Interviewer: The target is an ester cyclase from the PVC group of bacteria: MSEANKALVRRYYAEAMGDLSGIGQLVTNTFVDHHMPPDLPPGPEGVRRFFKDVLGGIFSGLKIEIEFMLAEGDKVDCHFVVTVKHIGDFGDIKARGNVIHLPAISTFRIENGKLAEAWEIYDKDSLLQQMRA

The starting binder is a nanobody: QVQLVESGGGLVQAGASLRLSCAASGSINDDIGLEMGWYRQAPGKQRELVAAIRSSNGRTNYADSVKGRFTISRDRAKNMVYLQMNSLKPEDTAVYYCNFLLELKGLYADSWGQGTQVTVSS

Predicted structure:
Amino acid sequence: MSEANKALVRRYYAEAMGDLSGIGQLVTNTFVDHHMPPDLPPGPEGVRRFFKDVLGGIFSGLKIEIEFMLAEGDKVDCHFVVTVKHIGDFGDIKARGNVIHLPAISTFRIENGKLAEAWEIYDKDSLLQQMRA
Amino acid sequence: QVQLVESGGGLVQAGASLRLSCAASGSINDDIGLEMGWYRQAPGKQRELVAAIRSSNGRTNYADSVKGRFTISRDRAKNMVYLQMNSLKPEDTAVYYCNFLLELKGLYADSWGQGTQVTVSS
Repeated sequence: MSEANKALVRRYYAEAMGDLSGIGQLVTNTFVDHHMPPDLPPGPEGVRRFFKDVLGGIFSGLKIEIEFMLAEGDKVDCHFVVTVKHIGDFGDIKARGNVIHLPAISTFRIENGKLAEAWEIYDKDSLLQQMRA
Repeated sequence: QVQLVESGGGLVQAGASLRLSCAASGSINDDIGLEMGWYRQAPGKQRELVAAIRSSNGRTNYADSVKGRFTISRDRAKNMVYLQMNSLKPEDTAVYYCNFLLELKGLYADSWGQGTQVTVSS
């Protein structure tokens, strides 16, 4: 079970770096990521809008490199590094084409072979500093 | 990416009404717009909040000086925010700015329009 749950998280991030056409097979219809904008719909549609529209409006070239994962019960912790290029203005924070490298940790809860819930921690000050550099 | 364009300002007599419009453009404004509002700045004064509306629940907040006279509203389908200004007074004379407060993954930023002049003569 823990290897299957880790494989599910790997596929999720592979879809995030791609066209998200397979995301409906990976997340439940009620999937919630607590760090996505709250006005996004739950489930696959929210995930597609987040990566394609929200992040894609500000960043390009999304690369996610998993460093390691830990699995216990219905949870997977994933340590990864995000690489993006800042190409879109975020309000008064203007894009200058900076390449951003951002370590992050996500935790996923698995339910019936699909991702049901997610949490994330990352260094917001580092992200902001790199966007402004 | 989010651009805000105000319209509807002008010169009017005291007691008149005006309706300001703010058109928002950009692919993500509905998804990350936490709060929209109108601010104003008179010559020699600090920019001040006039009215705000929360995206998630439609709750509104008004400066005391405009309560009962001004109404903020939003049309999500058209990406528009409006300020209906009734019973205008000379002290309402200012440049009015549209504002979107944006939130993404705990980061906050403001988007501002260029402003529209409202002048109320006595």

Where do they meet?

Designer: On a patch of target helices and loops. Numbering each chain sequentially, the binder's CDR3 surrounds target Phe90 with Leu102, Leu104, Leu107 and Ala109, while its Lys105 forms a salt bridge with target Glu120. In CDR1, Asp31 pairs with target Arg49. Every structure and binding outcome here is computed, not measured.

Interviewer: How does I28M/L102T/L104Y fare?

Designer: Predicted affinity decreases sharply. Binder Ile28 in CDR1 rests against target Ile58, and both leucines touch target Phe90. The candidate has no reliable pose, so I can only infer that disturbing these hydrophobic contacts together is costly.

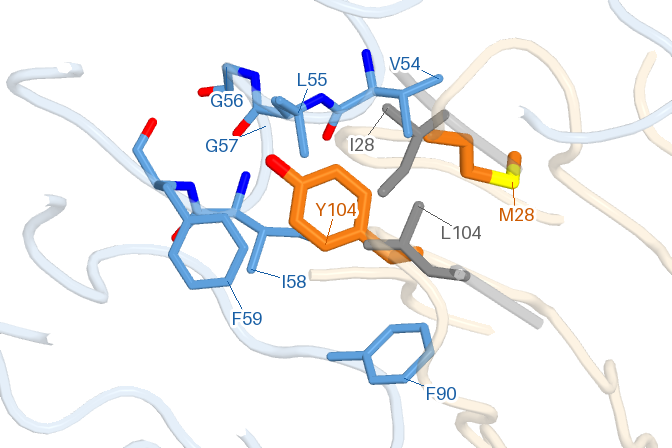
L104Y and I28M laid onto the starting pose near target Val54, Ile58 and Phe90, with old side chains gray, new ones orange and target residues blue. These views use one predicted model apiece and draw its polar contacts as dashes; the description keeps to bonds found in a majority of the models.

Interviewer: What about S55N/S56V/S111N?

Designer: It is a poorer predicted binder, with no dependable placement. The two CDR2 serines make no lasting contact, and Ser111 in CDR3 only grazes target Gly91, so the contacts don't explain the decline.

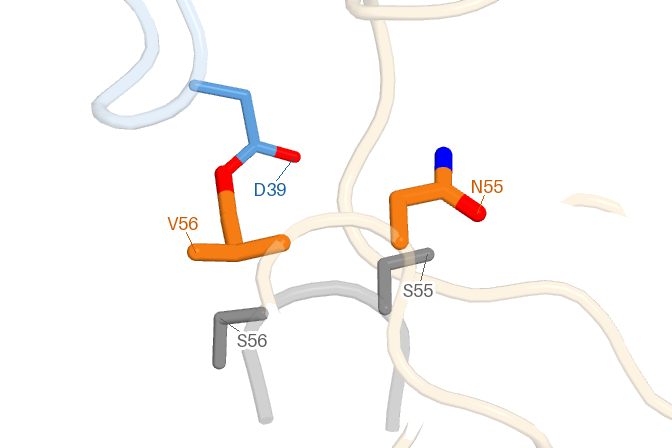
S56V and S55N with target Asp39.

Interviewer: And I28Y/E103H/L104M?

Designer: That underperforms in silico. Binder Met104 reaches target Leu55, Ile58 and Phe59, and His103 meets target Pro37. But Tyr28 gives up the old contact with target Ile58, binder Ile32 leaves Phe90, and binder Asp110 loses its backbone hydrogen bond to target Asp92. Those losses may outweigh the gains.

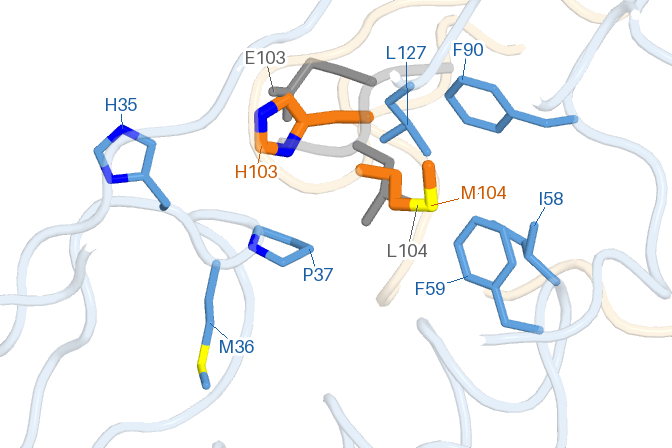
L104M and E103H near target Pro37, Ile58, Phe59 and Phe90.

Interviewer: What does S56E/L104F do?

Designer: The prediction is essentially unchanged. Binder Leu104 touches target Pro37, Val54 and Phe90; phenylalanine leaves Pro37 but adds Phe50, Leu55, Ile58 and Phe59. Binder Glu56 makes no stable contact. The ring looks suited to this hydrophobic pocket, yet the pair brings no gain, and the start remains the current lead.

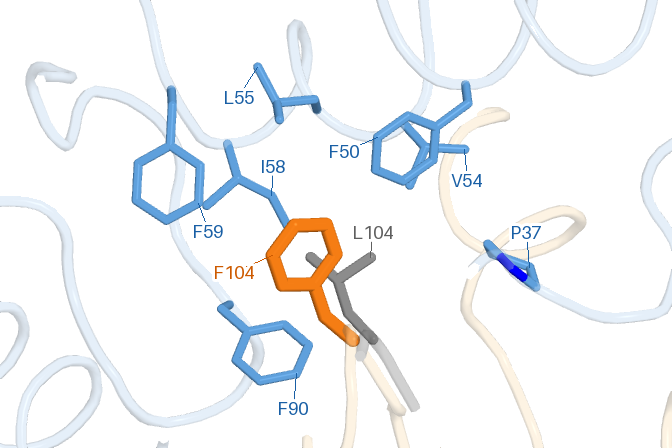
L104F among target Phe50, Val54, Leu55, Ile58, Phe59 and Phe90.

Interviewer: How about D31Y/L107H/D110K?

Designer: By the model, it is much less likely to bind, and its position is unresolved. It removes the acid that pairs with target Arg49, and puts a polar ring where leucine lies against target Phe90, Leu127 and Leu128. It also reverses the charge beside target Asp92, which sounds helpful but doesn't rescue the combination.

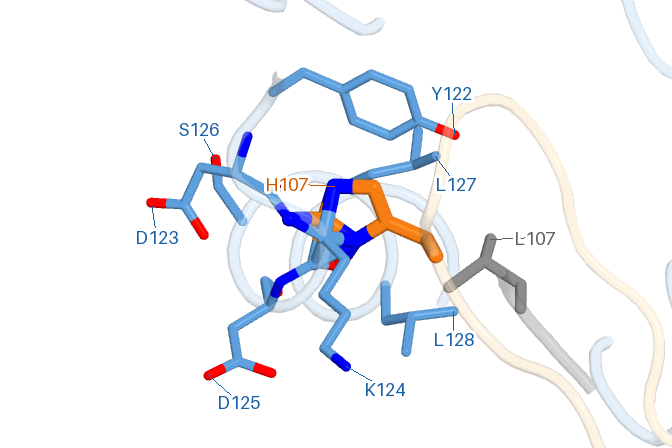
L107H near target Lys124, Leu127 and Leu128.

Interviewer: What happens with L104T/K105Y?

Designer: It comes out behind in the prediction, without a settled pose. Threonine is probably too small and polar for the pocket at target Val54 and Phe90. Tyrosine may fit poorly where the flexible lysine runs past target Phe50 and Tyr122 to Glu120. Either mutation could be responsible.

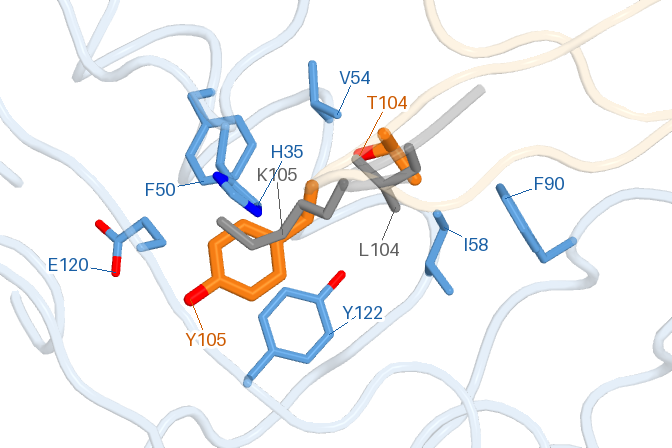
K105Y and L104T near target Phe50, Phe90, Glu120 and Tyr122.

Interviewer: Take S56P/L102Y/Y108L/S111G.

Designer: This is a far poorer predicted binder, and no trustworthy pose emerges. Of the replaced residues, only Leu102 has a firm contact, with target Phe90. Tyrosine might crowd that spot, though proline and glycine could also change how the binder's loops fold.

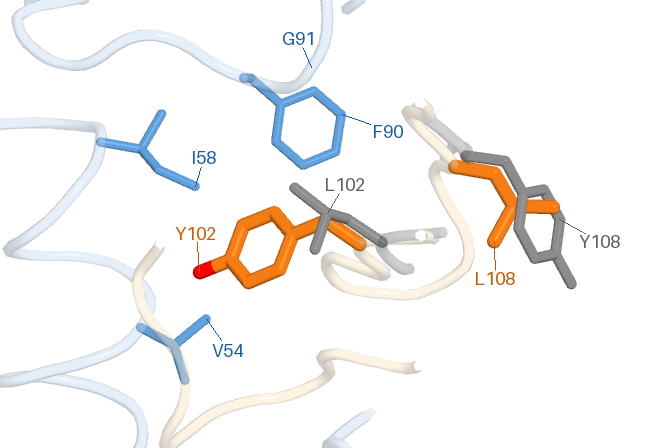
L102Y and Y108L near target Phe90 and Gly91.

Interviewer: And D31N/G106Y?

Designer: Predicted affinity decreases. Asparagine keeps the shape of binder Asp31 but lacks the charge that pairs with target Arg49. Tyrosine adds a large ring in CDR3 where glycine just brushes target Lys124. With no credible pose, both explanations are guesses.

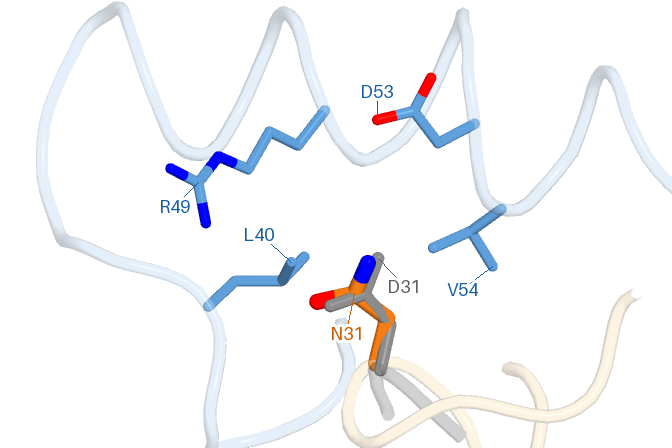
D31N near target Leu40, Arg49, Asp53 and Val54.

Interviewer: Where does G106E/Y108L/A109L land?

Designer: About level with the current lead in silico, so it isn't kept. Binder Glu106 hydrogen-bonds with target His35 and Lys124, Leu109 adds target Leu128 to alanine's contacts, and Leu108 stays clear. However, the binder shifts, losing its salt bridge to Arg49 and the contact between its Leu104 and target Val54. Gains and losses plausibly cancel.

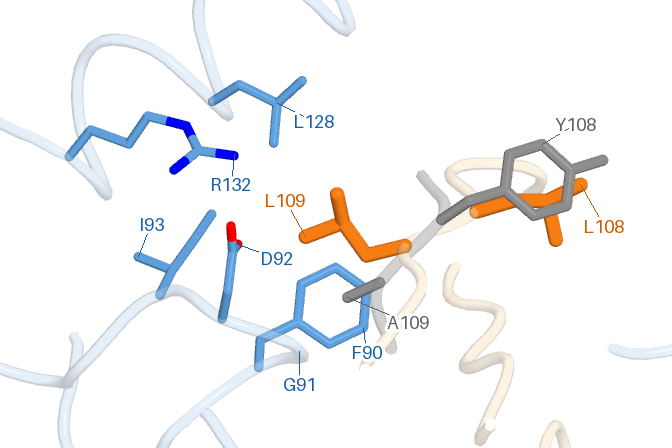
A109L and Y108L near target Phe90, Ile93 and Leu128.

Interviewer: What of S27G/L104Y/D110V?

Designer: It falls far behind in the prediction and finds no convincing pose. Binder Ser27 has no regular partner, while valine might distort the backbone that bonds to target Asp92. Both Tyr104 candidates fare badly, unlike the phenylalanine one, suggesting that the pocket dislikes a buried hydroxyl, although neither isolates it.

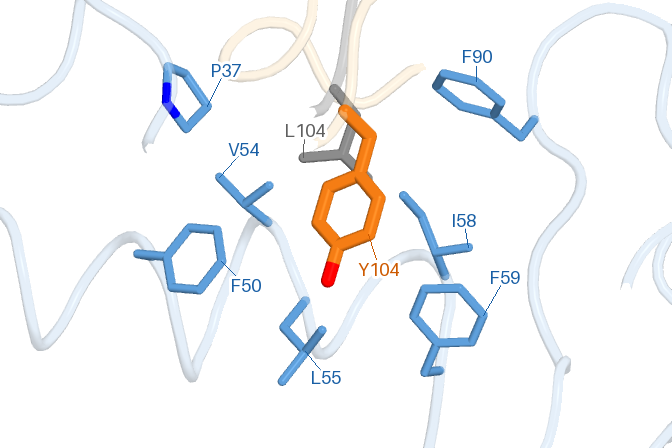
L104Y among target Phe50, Val54, Leu55, Ile58, Phe59 and Phe90.

Interviewer: How does L102I/G106L compare?

Designer: The model rates it less likely to bind and cannot place it with confidence. Isoleucine brings branching close to the backbone beside target Phe90. Leucine, like the earlier tyrosine at binder position 106, adds hydrophobic bulk near target His35 and Lys124, where glutamate finds polar partners. That mismatch is one possible cause.

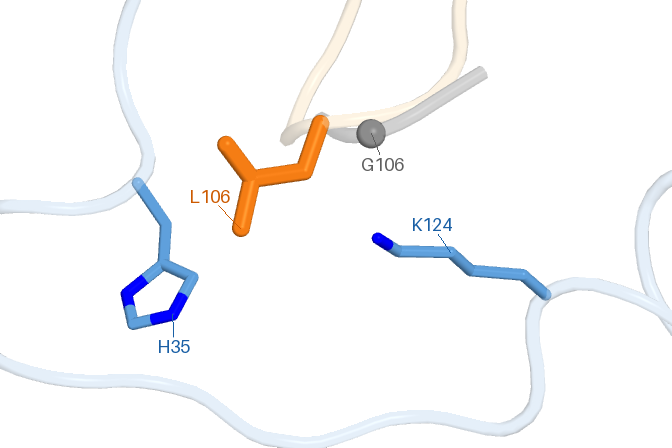
G106L with target His35 and Lys124.

Interviewer: And D30P/G33L/S55D/L102K?

Designer: Predicted affinity holds roughly steady, and the current lead stays. Binder Pro30, Leu33 and Asp55 have no persistent contacts, and the residues they replace do little at the interface. Lys102 still leans on target Phe90, presumably through its hydrocarbon stem, so that position need not be leucine.

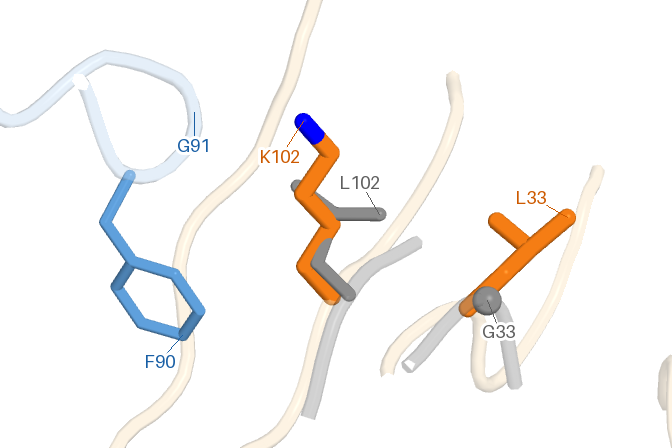
L102K and G33L with target Phe90 and Gly91.

Interviewer: What about L102N/L104F?

Designer: It outperforms the start in silico and becomes the current lead. Binder Asn102 keeps leucine's contact with target Phe90 and adds a hydrogen bond to the backbone of Gly91. Phe104 fills the hydrophobic pocket, extending to target Leu127, although binder Asp31 loses its salt bridge. Since L104F brings no gain alongside S56E, asparagine may be the difference, or Glu56 may mask a benefit from the ring.

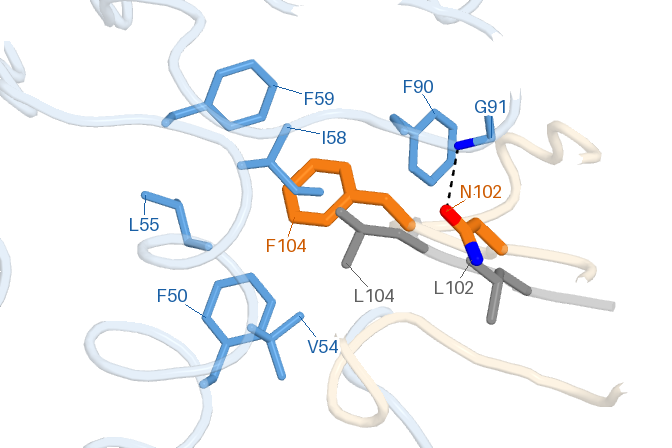
L104F and L102N near target Phe50, Val54, Phe59, Phe90 and Gly91.

Interviewer: On that background, what does M36Q/S56H/K105M/G106D do?

Designer: Predicted affinity increases, and this candidate takes over as the current lead. Binder Met105 gives up lysine's salt bridge but keeps the backbone bond to target Tyr122 and adds contacts with target His35 and Met36. Asp106 hydrogen-bonds to His35 and, through a backbone bond, to Lys124, resembling the earlier glutamate. His56 touches target Asp39 without serine's hydrogen bond, Gln36 is off the interface, and binder Asp30 now pairs with Arg49. The closer CDR3 fit may help, but no mutation can claim the credit alone.

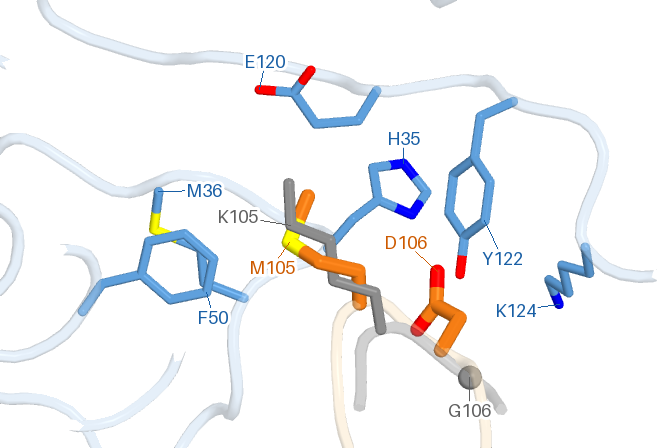
K105M and G106D near target His35, Met36, Phe50, Glu120, Tyr122 and Lys124.

Interviewer: How does T60R/A109V/D110G fare?

Designer: It comes out behind the current lead in the prediction. Binder Val109 extends alanine's Phe90 contact to target Gly91 and Ile93, while Gly110 only skims target Asp92. Arg60 in CDR2 finds no partner. Binder Asp30 parts from target Arg49, and binder Arg54 from target Asp39, which might contribute.

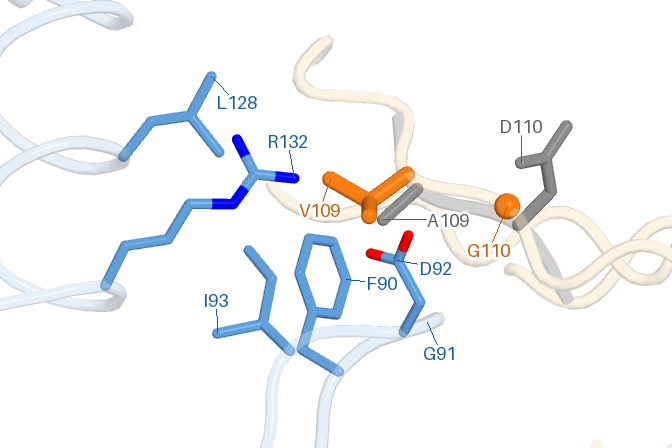
A109V and D110G near target Phe90, Gly91, Asp92 and Ile93.

Interviewer: And G33L/A109V/D110G?

Designer: This is a better predicted binder, and it is carried forward. Val109 makes the same contacts, but Gly110 now forms a backbone hydrogen bond with target Asp92, with no acidic side chain to repel it. Leu33 in CDR1 drops glycine's backbone bond to target Asp39, and binder Asp31 settles against target Asp53 and Val54. The Arg49 salt bridge goes here too, so its loss alone cannot explain the previous result. The contrast lies in having G33L rather than T60R; neither new side chain holds the target, so the effect is probably indirect.

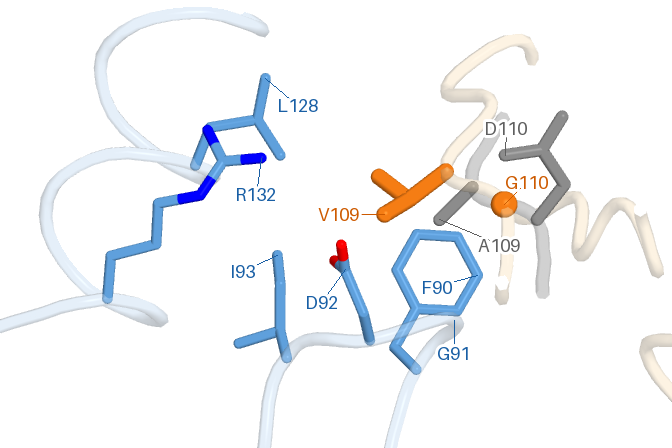
A109V and D110G beside target Phe90, Gly91, Asp92 and Ile93.

Interviewer: Which design is best overall?

Designer: That one, carrying G33L/M36Q/S56H/L102N/L104F/K105M/G106D/A109V/D110G. It is a far better predicted binder than the start, with a confidently modelled interface.

Its sequence is: QVQLVESGGGLVQAGASLRLSCAASGSINDDILLEQGWYRQAPGKQRELVAAIRSHNGRTNYADSVKGRFTISRDRAKNMVYLQMNSLKPEDTAVYYCNFLNEFMDLYVGSWGQGTQVTVSS

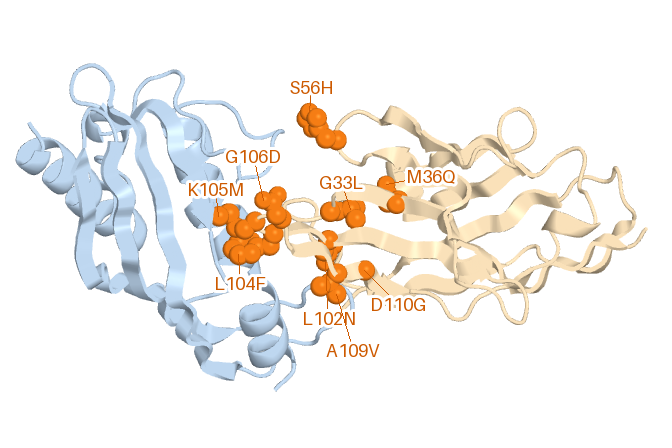
The final complex, with the target pale blue, the binder pale orange and side chains that differ from the start as orange spheres.

Interviewer: So what does this target want from a binder?

Designer: The predictions favor a CDR3 that wraps target Phe90 in hydrophobic side chains: phenylalanine at 104 in the pocket lined by Phe50, Val54, Leu55, Ile58 and Phe59, leucine at 107 against Leu127 and Leu128, and valine at 109 beside Ile93. Binder Ile32 supports them from CDR1, and methionine at 105 lies along target Phe50 and Tyr122.

Around that core, they favor hydrogen bonds: asparagine at 102 to the backbone of target Gly91, aspartate at 106 to target His35, and a glycine backbone at 110 to target Asp92. The starting salt bridges appear dispensable.

They disfavor candidates with tyrosine or threonine at 104, tyrosine at 102 or 105, hydrophobic bulk at 106, histidine at 107, lysine or valine at 110, or a replacement for Asp31. Because the mutations come in groups, these preferences describe combinations more securely than single residues.